A binder for this site on an AlpA family phage regulatory protein from Rhodobacterales has to satisfy mixed chemistry. Helices present leucines and aromatic rings among acidic and basic side chains, while a short loop offers backbone groups for hydrogen bonding. The problem is to cover the nonpolar surface without stripping water from polar groups and leaving them unpaired.

The target sequence is: MPHASTVWVSVDEIALRFGVSRNTVWRWSRTSENKFPNPVRLTPRVTRWRLADIERFEKALAGASSP

The starting antibody Fv is: VH: QVQLVQSGAEVKKPGASVKVSCKASGYTFTDYAMNWVRQAPRQGLEWMGMINPDNGITRYAQKFKDRVTMTRDTSTSTVYMELSSLRSEDTAVYYCARLLVLDDGKPHDYWGQGTLVTVSS VL: DIVMTQTPLSLSVTPGQPASISCRSSESFLSGSSYGYIYWYLHKPGQPPQLLIYLNSNRLSGVPDRFSGSGSGTDFTLKISRVEAEDVGVYYCMQKRGYLRTFGGGTKVEIK

A model of the two together, with the target as the first chain:
């Protein structure tokens, strides 16, 4: 049986990844600026992103694969 | 109008420490991480680490983790990189830089002018 | 740690001729996974490094179309279709993986 585990990333990890403030990451999410992926509220006080969504976003920035 | 202005050249003896400053202007200082990259004659470019100025969180390259400390002063919009236990191979030009910051899906770099640190007996 | 190995260490190129620079990662990277992306820089004496190519193959605005980046997995290439005098300097690949950035050892390009 295949194992699928969701890797969750925090706002701090994303901020470091993209070289921006936490407030910028929240603004990207709220406004969909750069088509940044929506987070998931795991608990009332804990919000995270799926690493797969972040990687998909980065792949899209790398450009369309099809001319 | 983004400017990163670094402190002047330094000459140090082996075993000493050096602290290089990088003053940012022309943007909201706390919105962007600051990176430190050095250029050594034999090793080329080496990424040393980064600091997020809004909360002070740092990440260091493994090579430098035990000797480097990055700090910031938000009141002066200044980032500092301190390298301890200096050796001759630490002779390099040290740059602060905002690396690969997205604007409309495209990355932008901004680099300081560089600071020569010479380590000699 | 990830090691980025560049070859050749130096190139001497007749003006107008092509140049090719290779960059190999010590870890395999497949497209669309948690792998890093390759960026190409040109470092000219007396200047800070200059970003040319981002996310493997995208030219930064203002970079001439004679520069192209390609590759996947562990092997990446920067090509200059017609080398000009202004292209002289040291070229670096850089991998970005999460927060981590790792430069290659550099390739010096000269005009002969």
């Amino acid at each position: 049986m295949p194992h699928a585990s969701t890797v969750w990333v925090s706002v701090d990890e994303i901020a470091l990844r993209f070289g921006v403030s936490r407030n910028t990451v929240w603004r990207w999410s709220r406004t969909s600026e750069n088509k940044f992926p929506n987070p998931v509220r795991l608990t009332p006080r804990v919000t995270r992103w799926r690493l797969a969504d972040i990687e998909r976003f980065e792949k899209a920035l790398a450009g369309a694969s099809s001319p | 109008q983004v400017q990163l202005v670094q402190s002047g050249a330094e000459v140090k003896k082996p075993g000493a420490s050096v602290k290089v400053s990088c003053k940012a202007s022309g943007y909201t200082f706390t919105d962007y991480a600051m990176n430190w990259v050095r250029q050594a004659p034999r090793q080329g470019l080496e990424w040393m680490g980064m600091i997020n100025p809004d909360n002070g969180i740092t990440r260091y390259a493994q090579k430098f983790k035990d000797r480097v400390t990055m700090t910031r002063d938000t009141s002066t919009s200044t980032v500092y990189m301190e390298l301890s236990s200096l050796r001759s191979e630490d002779t390099a030009v040290y740059y602060c830089a905002r690396l690969l910051v997205l604007d409309d899906g495209k990355p932008h770099d901004y680099w300081g002018q560089g600071t020569l640190v010479t380590v000699s007996s | 740690d990830i090691v980025m190995t560049q070859t050749p260490l130096s190139l001497s190129v007749t003006p107008g001729q092509p140049a090719s620079i290779s960059c190999r990662s010590s870890e395999s990277f497949l497209s669309g996974s948690s792998y890093g992306y390759i960026y190409w820089y040109l470092h000219k004496p007396g200047q800070p490094p200059q970003l040319l190519i981002y996310l493997n193959s995208n030219r930064l605005s203002g970079v001439p179309d004679r520069f192209s980046g390609s590759g996947s997995g562990t092997d990446f290439t920067l090509k200059i279709s017609r080398v000009e005098a202004e292209d002289v300097g040291v070229y670096y690949c850089m991998q970005k993986r999460g927060y981590l950035r790792t430069f290659g050892g550099g390739t010096k390009v000269e005009i002969k």

Residues are numbered sequentially along each chain. Antibody residues carry the label VH or VL. Every structure here is a model, and every outcome comes from a computed assessment of the interface, with no affinity measured.

At the start, VH D31, A33 and N52 hydrogen-bond to the backbone of the target loop G19–S21. VH M50, I57 and R59 gather around target L16, and VH L102 lies against target F18, F57 and L61. VL meets the helix bearing target E55 to A62 and also reaches target L16 and R17. Each mutant is compared with the incumbent, the best design so far.

VL R101→Y, in CDR-L3, replaces an arginine that only grazes target L16 and R17. The mutant ranks about level with the incumbent and is not kept. The tyrosine finds no steady contact, and two salt bridges disappear, VH D54 with target R22 and VL K96 with target E58. Neither the arginine nor those ion pairs appear decisive here.

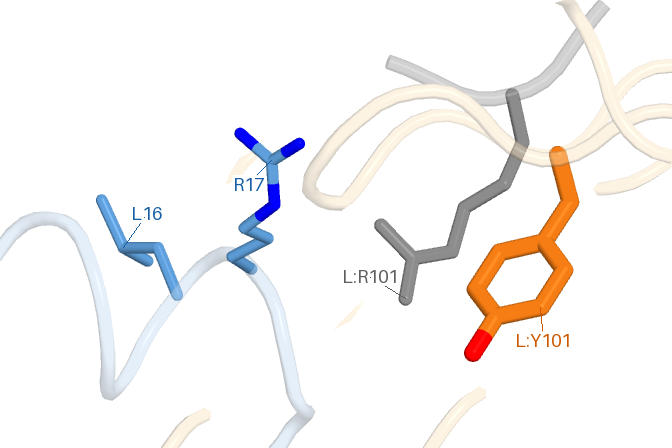
VL R101→Y is shown by target L16 and R17, with the old side chain gray, the new one orange and target residues blue. These views use one predicted model apiece and draw its polar contacts as dashes; only those that persist from model to model count as bonds in the text.

VH N52→D changes a CDR-H2 amide that hydrogen-bonds to the backbone of target V20. This mutant is a poorer predicted binder, and the model cannot place it with confidence. Aspartate has nearly the shape of asparagine but lacks its hydrogen-bond donor, so a plausible cause is a negative charge facing a backbone carbonyl.

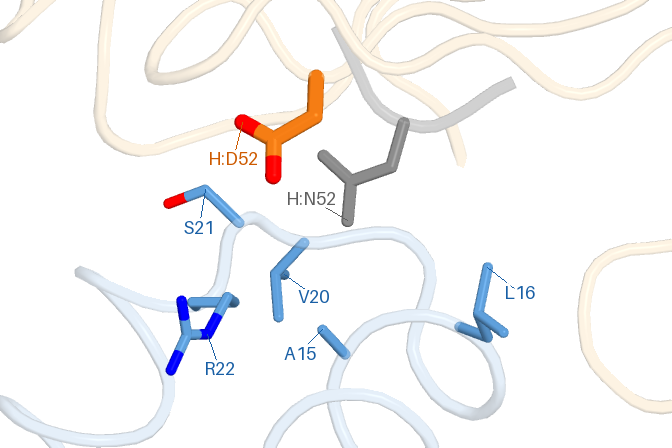
VH N52→D is shown with target A15, L16, V20, S21 and R22.

VL G32→D adds an acidic side chain in CDR-L1, where glycine makes only glancing contact with target E55. It ranks lower, and its binding geometry is uncertain. Repulsion from target E55 could contribute, as could the loss of glycine's backbone freedom.

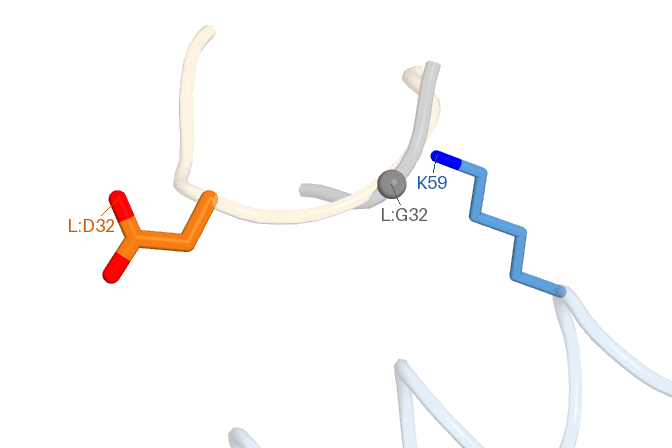
VL G32→D is laid onto the earlier design's pose beside target K59.

VH V101→L lengthens a CDR-H3 side chain that brushes target G19 and V20. The modelled interaction gets weaker, with no reliable pose to inspect. Leucine adds a carbon and moves the branch point outward, which may fit badly so close to the target loop. A light contact does not necessarily mean spare room.

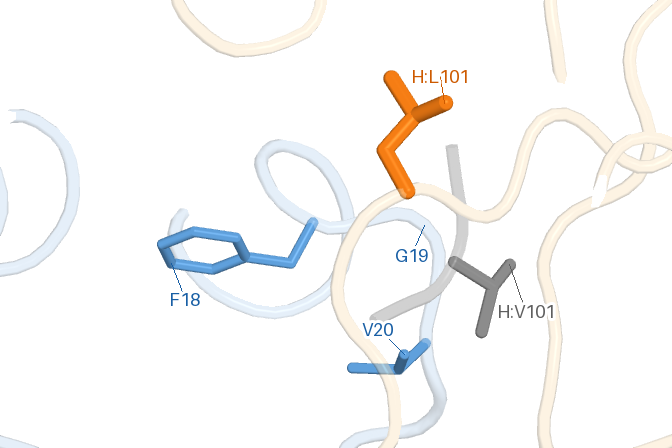
VH V101→L appears next to target F18, G19 and V20.

VH D54→R reverses a charge in CDR-H2. The aspartate rests on target S21 and engages target R22 twice, through a hydrogen bond to its backbone and a salt bridge. By the model, the mutant is far less likely to bind. No trustworthy pose emerges, but a long cation presumably cannot take the place of a compact hydrogen-bond acceptor, particularly beside another arginine.

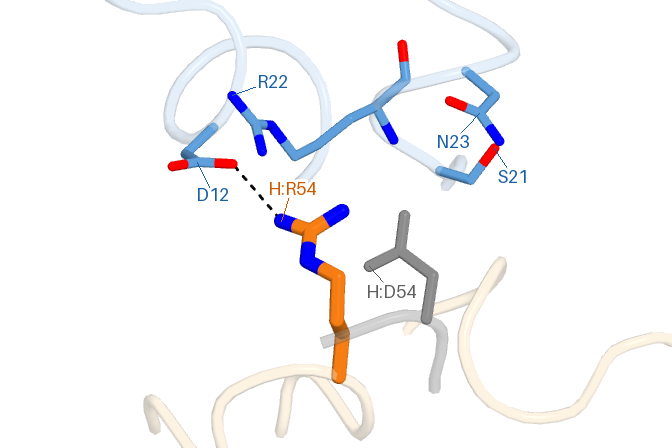
VH D54→R is shown among target D12, S21, R22 and N23.

VH Y32→W enlarges a CDR-H1 ring that lies against target V20. The result is a poorer predicted binder, whose position on the target is unresolved. The broader indole may crowd the loop to which its neighbours, VH D31 and A33, make backbone hydrogen bonds.

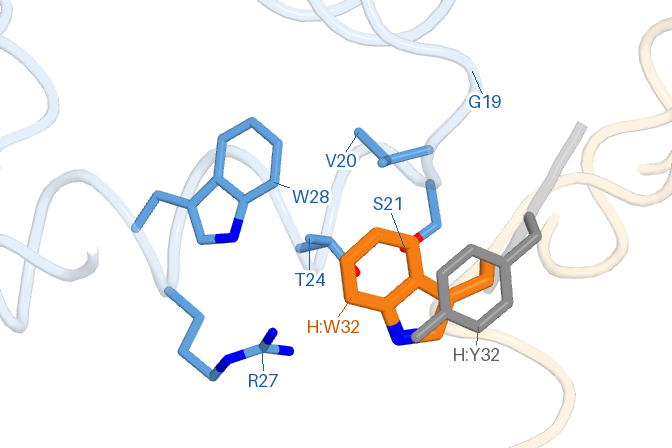
VH Y32→W is drawn with target G19, V20, S21, T24, R27 and W28.

VH R59→L puts a purely nonpolar side chain where a CDR-H2 arginine leans on target L16. The mutant ranks far lower and yields no dependable pose. A nonpolar partner evidently does not guarantee that leucine will suit. Arginine's reach or its charge may matter, though this one contact does not explain so large a drop.

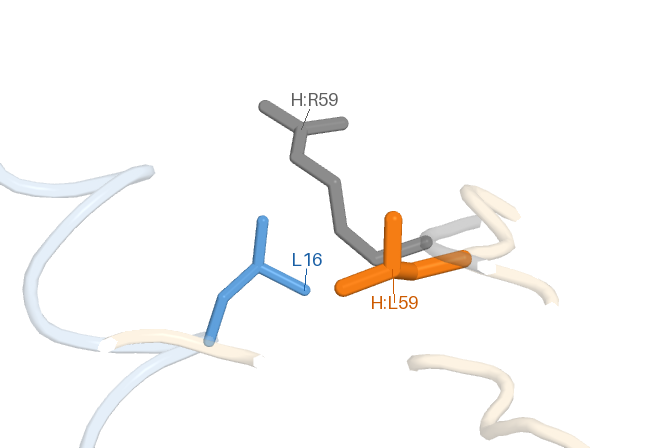
VH R59→L is shown beside target L16.

VH D54→Y swaps in a neutral ring for the aspartate that contacts target S21 and both the backbone and the charge of target R22. The modelled interaction gets much weaker, again without a convincing pose. Since tyrosine fares as badly in broad terms as arginine, charge reversal cannot be the whole explanation. Both add bulk and remove a short acceptor.

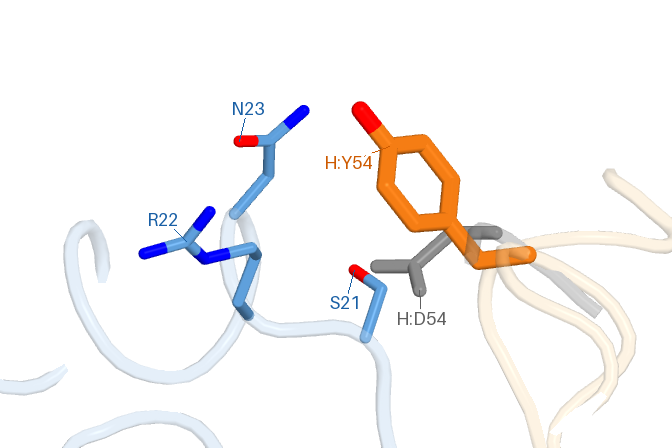
VH D54→Y appears with target S21, R22 and N23.

VH R59→T places a small polar residue where arginine meets target L16. It is a far poorer predicted binder, and the model settles on no clear arrangement. Threonine and leucine differ in polarity, but both are shorter than arginine and uncharged, which points to length, charge or both.

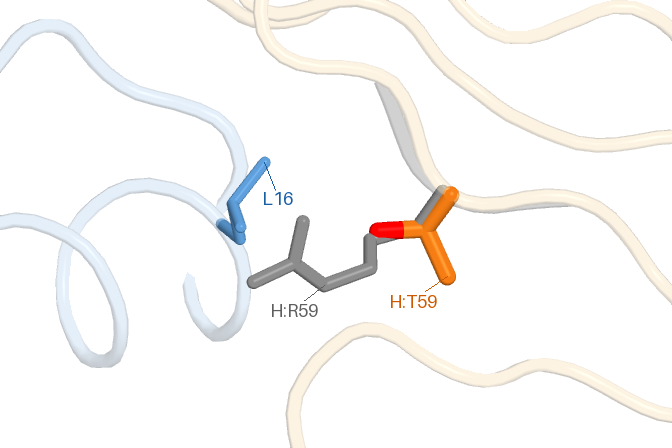
VH R59→T is laid onto the earlier design's pose next to target L16.

VH T30→L alters a CDR-H1 residue at the fringe of target S21. The ranking is essentially unchanged, so the starting design remains the incumbent. Leucine makes the same marginal contact, while VL N58 comes against target S65 and the salt bridge from VH D54 to target R22 drops out. This position seems too peripheral to matter much.

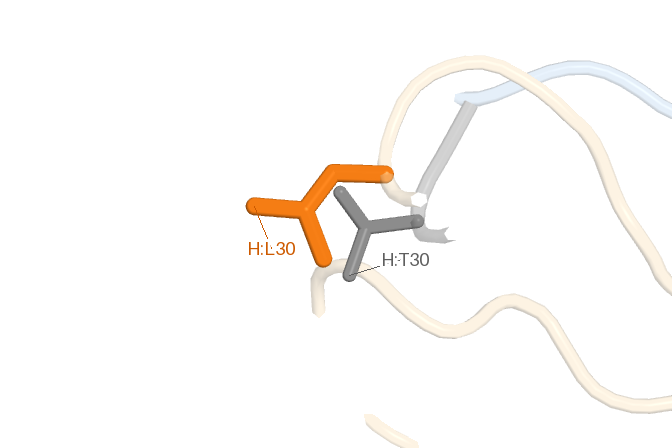
VH T30→L is shown with no target residue close enough to draw.

VH K106→N removes a positive charge from a CDR-H3 position with no lasting target contact. The mutant ranks higher and becomes the incumbent. Asparagine has no steady contact either, but the interface adjusts: VL Y37 settles against target K59 and VL S57 hydrogen-bonds to target S65. Meanwhile VH Y32 leaves target V20, VH G105 loses its backbone hydrogen bond to target N34, and VL K96 loses its salt bridge with target E58. The benefit is probably indirect, perhaps through the shape of CDR-H3.

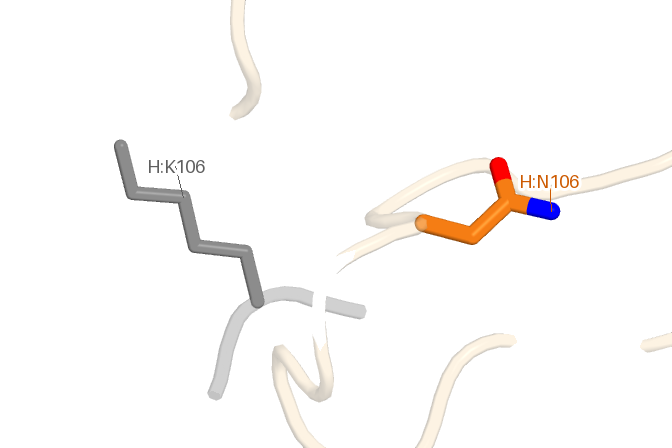
VH K106→N is shown with the old binder laid onto the new pose and no target residue near enough to draw.

VL Y99→R replaces a CDR-L3 ring that, in this incumbent, lightly touches target L16 and R17. The model finds binding far less likely. The arginine lies against target L16 and G19, and the pose shifts. VH A33 loses its packing and backbone pairing with target G19. VH D31 gives up its backbone-to-backbone bond with target S21 for other hydrogen bonds to target S21, N23 and T24. The tyrosine may help hold the antibody in register with the loop, and the new bonds apparently do not compensate.

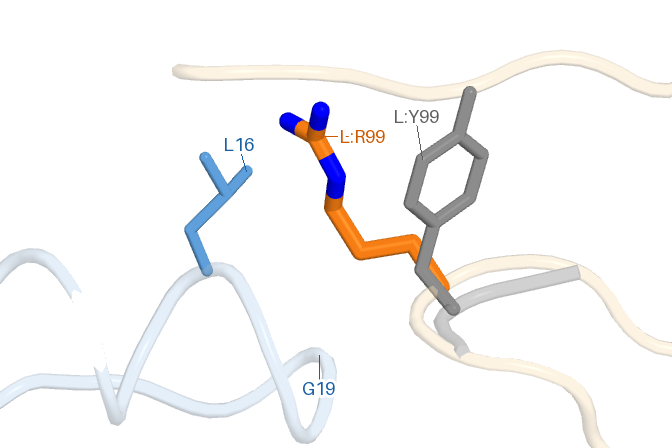
VL Y99→R is shown with target L16 and G19, the old binder laid onto the new pose.

VH D54→G deletes the side chain that engages target S21 and R22. This mutant ranks lower. Glycine keeps no steady contact, and VL S57 loses its hydrogen bond to target S65. The penalty is milder than for arginine or tyrosine, although the incumbent differs, which suggests one cost for losing aspartate and another for adding bulk. Because the salt bridge vanishes harmlessly in other mutants, the hydrogen bond and close fit may matter more.

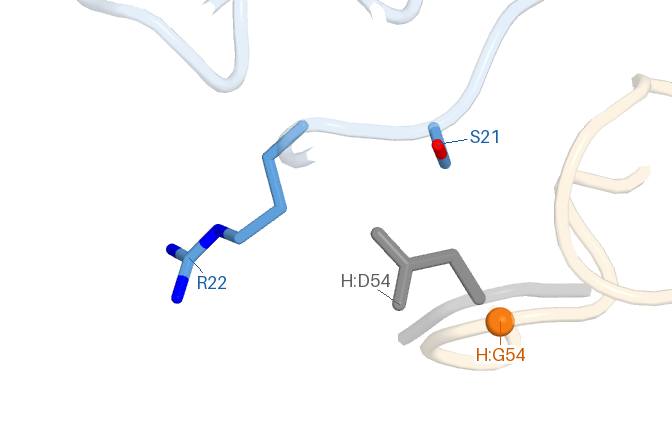
VH D54→G is drawn beside target S21 and R22.

VH D31→V changes a CDR-H1 residue that hydrogen-bonds to target S21 through both backbone and side chain. Predicted binding stays about the same, and the incumbent stands. Valine preserves the backbone-to-backbone bond, so the side-chain bond looks dispensable.

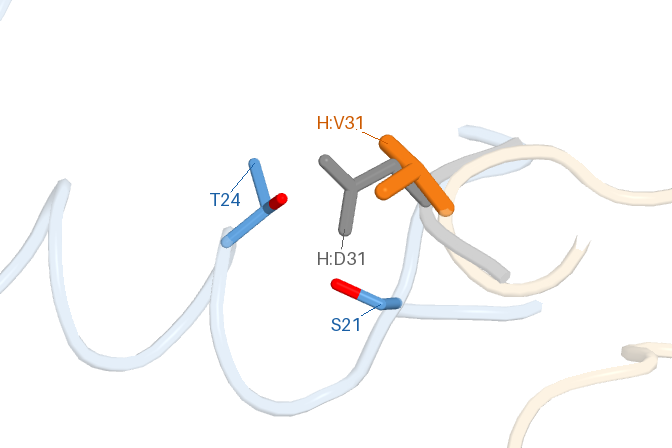
VH D31→V appears with target S21 and T24.

VH H108→R replaces a CDR-H3 histidine that has no persistent contact with the target. The mutant is a better predicted binder and takes over as incumbent, retaining VH K106→N. Arginine likewise makes no steady contact, and the only gain is VH N55 resting against target R22. The contacts do not explain the improvement, though loop conformation or longer-range electrostatics could contribute.

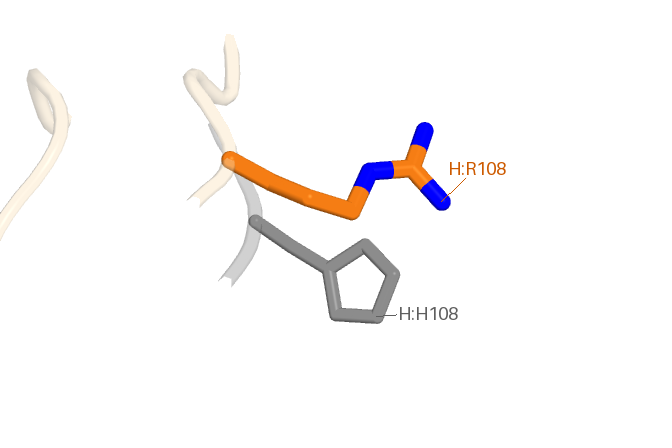
VH H108→R is shown without target residues, as none lies close enough.

VL K96→S shortens a CDR-L3 lysine that hydrogen-bonds to the backbone of target R17. The modelled interaction becomes far weaker. Serine has no stable hold on the target, and VH V101 loses its contact with target G19. The salt bridge to target E58 is already absent from the incumbent, so the likelier loss is a donor long enough to reach the backbone.

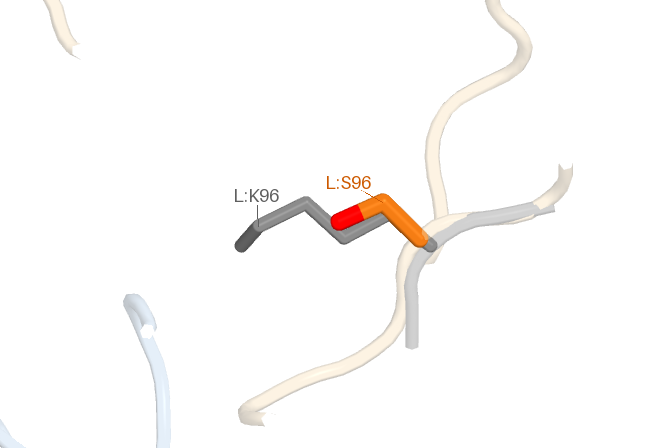
VL K96→S is shown with the old binder laid onto the new pose and no target residue within drawing range.

VH V101→T exchanges a methyl for a hydroxyl on the valine, which now sits against target G19 and V20. The mutant ranks about the same and is not carried forward. Threonine keeps both contacts. Set beside the leucine result, this suggests that a compact, beta-branched shape matters more here than strict hydrophobicity.

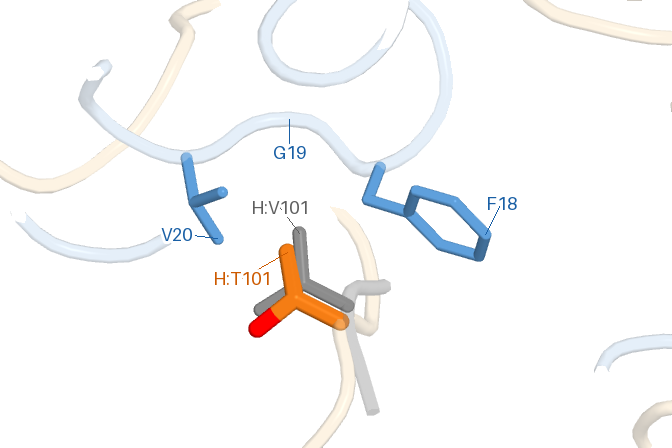
VH V101→T is drawn with target F18, G19 and V20.

VH D103→L replaces a CDR-H3 aspartate that lies against target W28. By the model, this mutant is more likely to bind, and it becomes the incumbent. Leucine keeps the contact with target W28 and extends to target N34 and F57, while VH V101 trades target G19 for W28. A hydrocarbon side chain probably suits this aromatic patch because it covers the rings without the cost of desolvating a carboxylate.

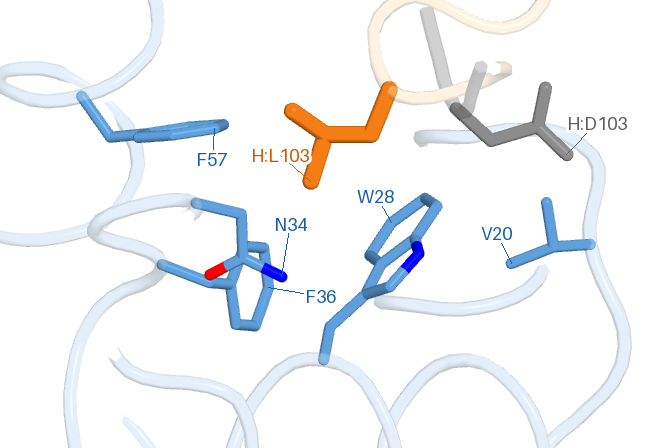
VH D103→L is shown among target V20, W28, N34, F36 and F57.

The best design overall combines VH K106→N, VH H108→R and VH D103→L, with VL unchanged. It ranks far higher than the start, and its interface is predicted with confidence.

Its sequence is: VH: QVQLVQSGAEVKKPGASVKVSCKASGYTFTDYAMNWVRQAPRQGLEWMGMINPDNGITRYAQKFKDRVTMTRDTSTSTVYMELSSLRSEDTAVYYCARLLVLLDGNPRDYWGQGTLVTVSS VL: DIVMTQTPLSLSVTPGQPASISCRSSESFLSGSSYGYIYWYLHKPGQPPQLLIYLNSNRLSGVPDRFSGSGSGTDFTLKISRVEAEDVGVYYCMQKRGYLRTFGGGTKVEIK

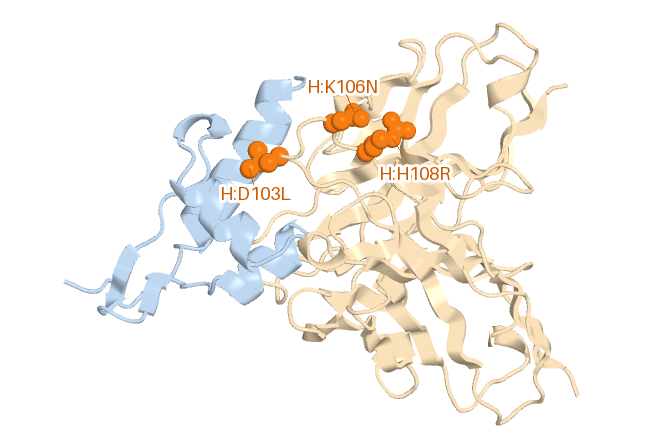
The whole final complex is shown with the target pale blue, the binder pale orange and side chains that differ from the start as orange spheres.

The predictions favor a binder that satisfies the target's backbone from R17 to R22. VH D31 and A33 pair main chain to main chain with target S21 and G19, and the first of these tolerates valine. Side chains supply the rest: an amide at VH 52 for target V20, a short carboxylate at VH 54 for target R22, and a long donor, lysine, at VL 96 for target R17.

Around those bonds, the models favor well-fitted nonpolar cover. Leucine at VH 103 meets target W28 and F57, VH L102 and VL L55 cover target L61, and VH 101 does best small and beta-branched. VH M50, I57 and R59 surround target L16, with arginine preferred over the shorter residues tried. VL Y37 lies along target E58, K59 and A62, though no mutant tests it. Away from direct contact, asparagine at VH 106 and arginine at VH 108 are favored for reasons that remain unclear.

The predictions argue against extra bulk at VH 32, 54 and 101, aspartate at VH 52 or VL 32, shortening VH R59 or VL K96, and arginine in place of VL Y99. They favor keeping the hydrogen bonds to the target loop in register and offering hydrocarbon to the aromatic patch beside it.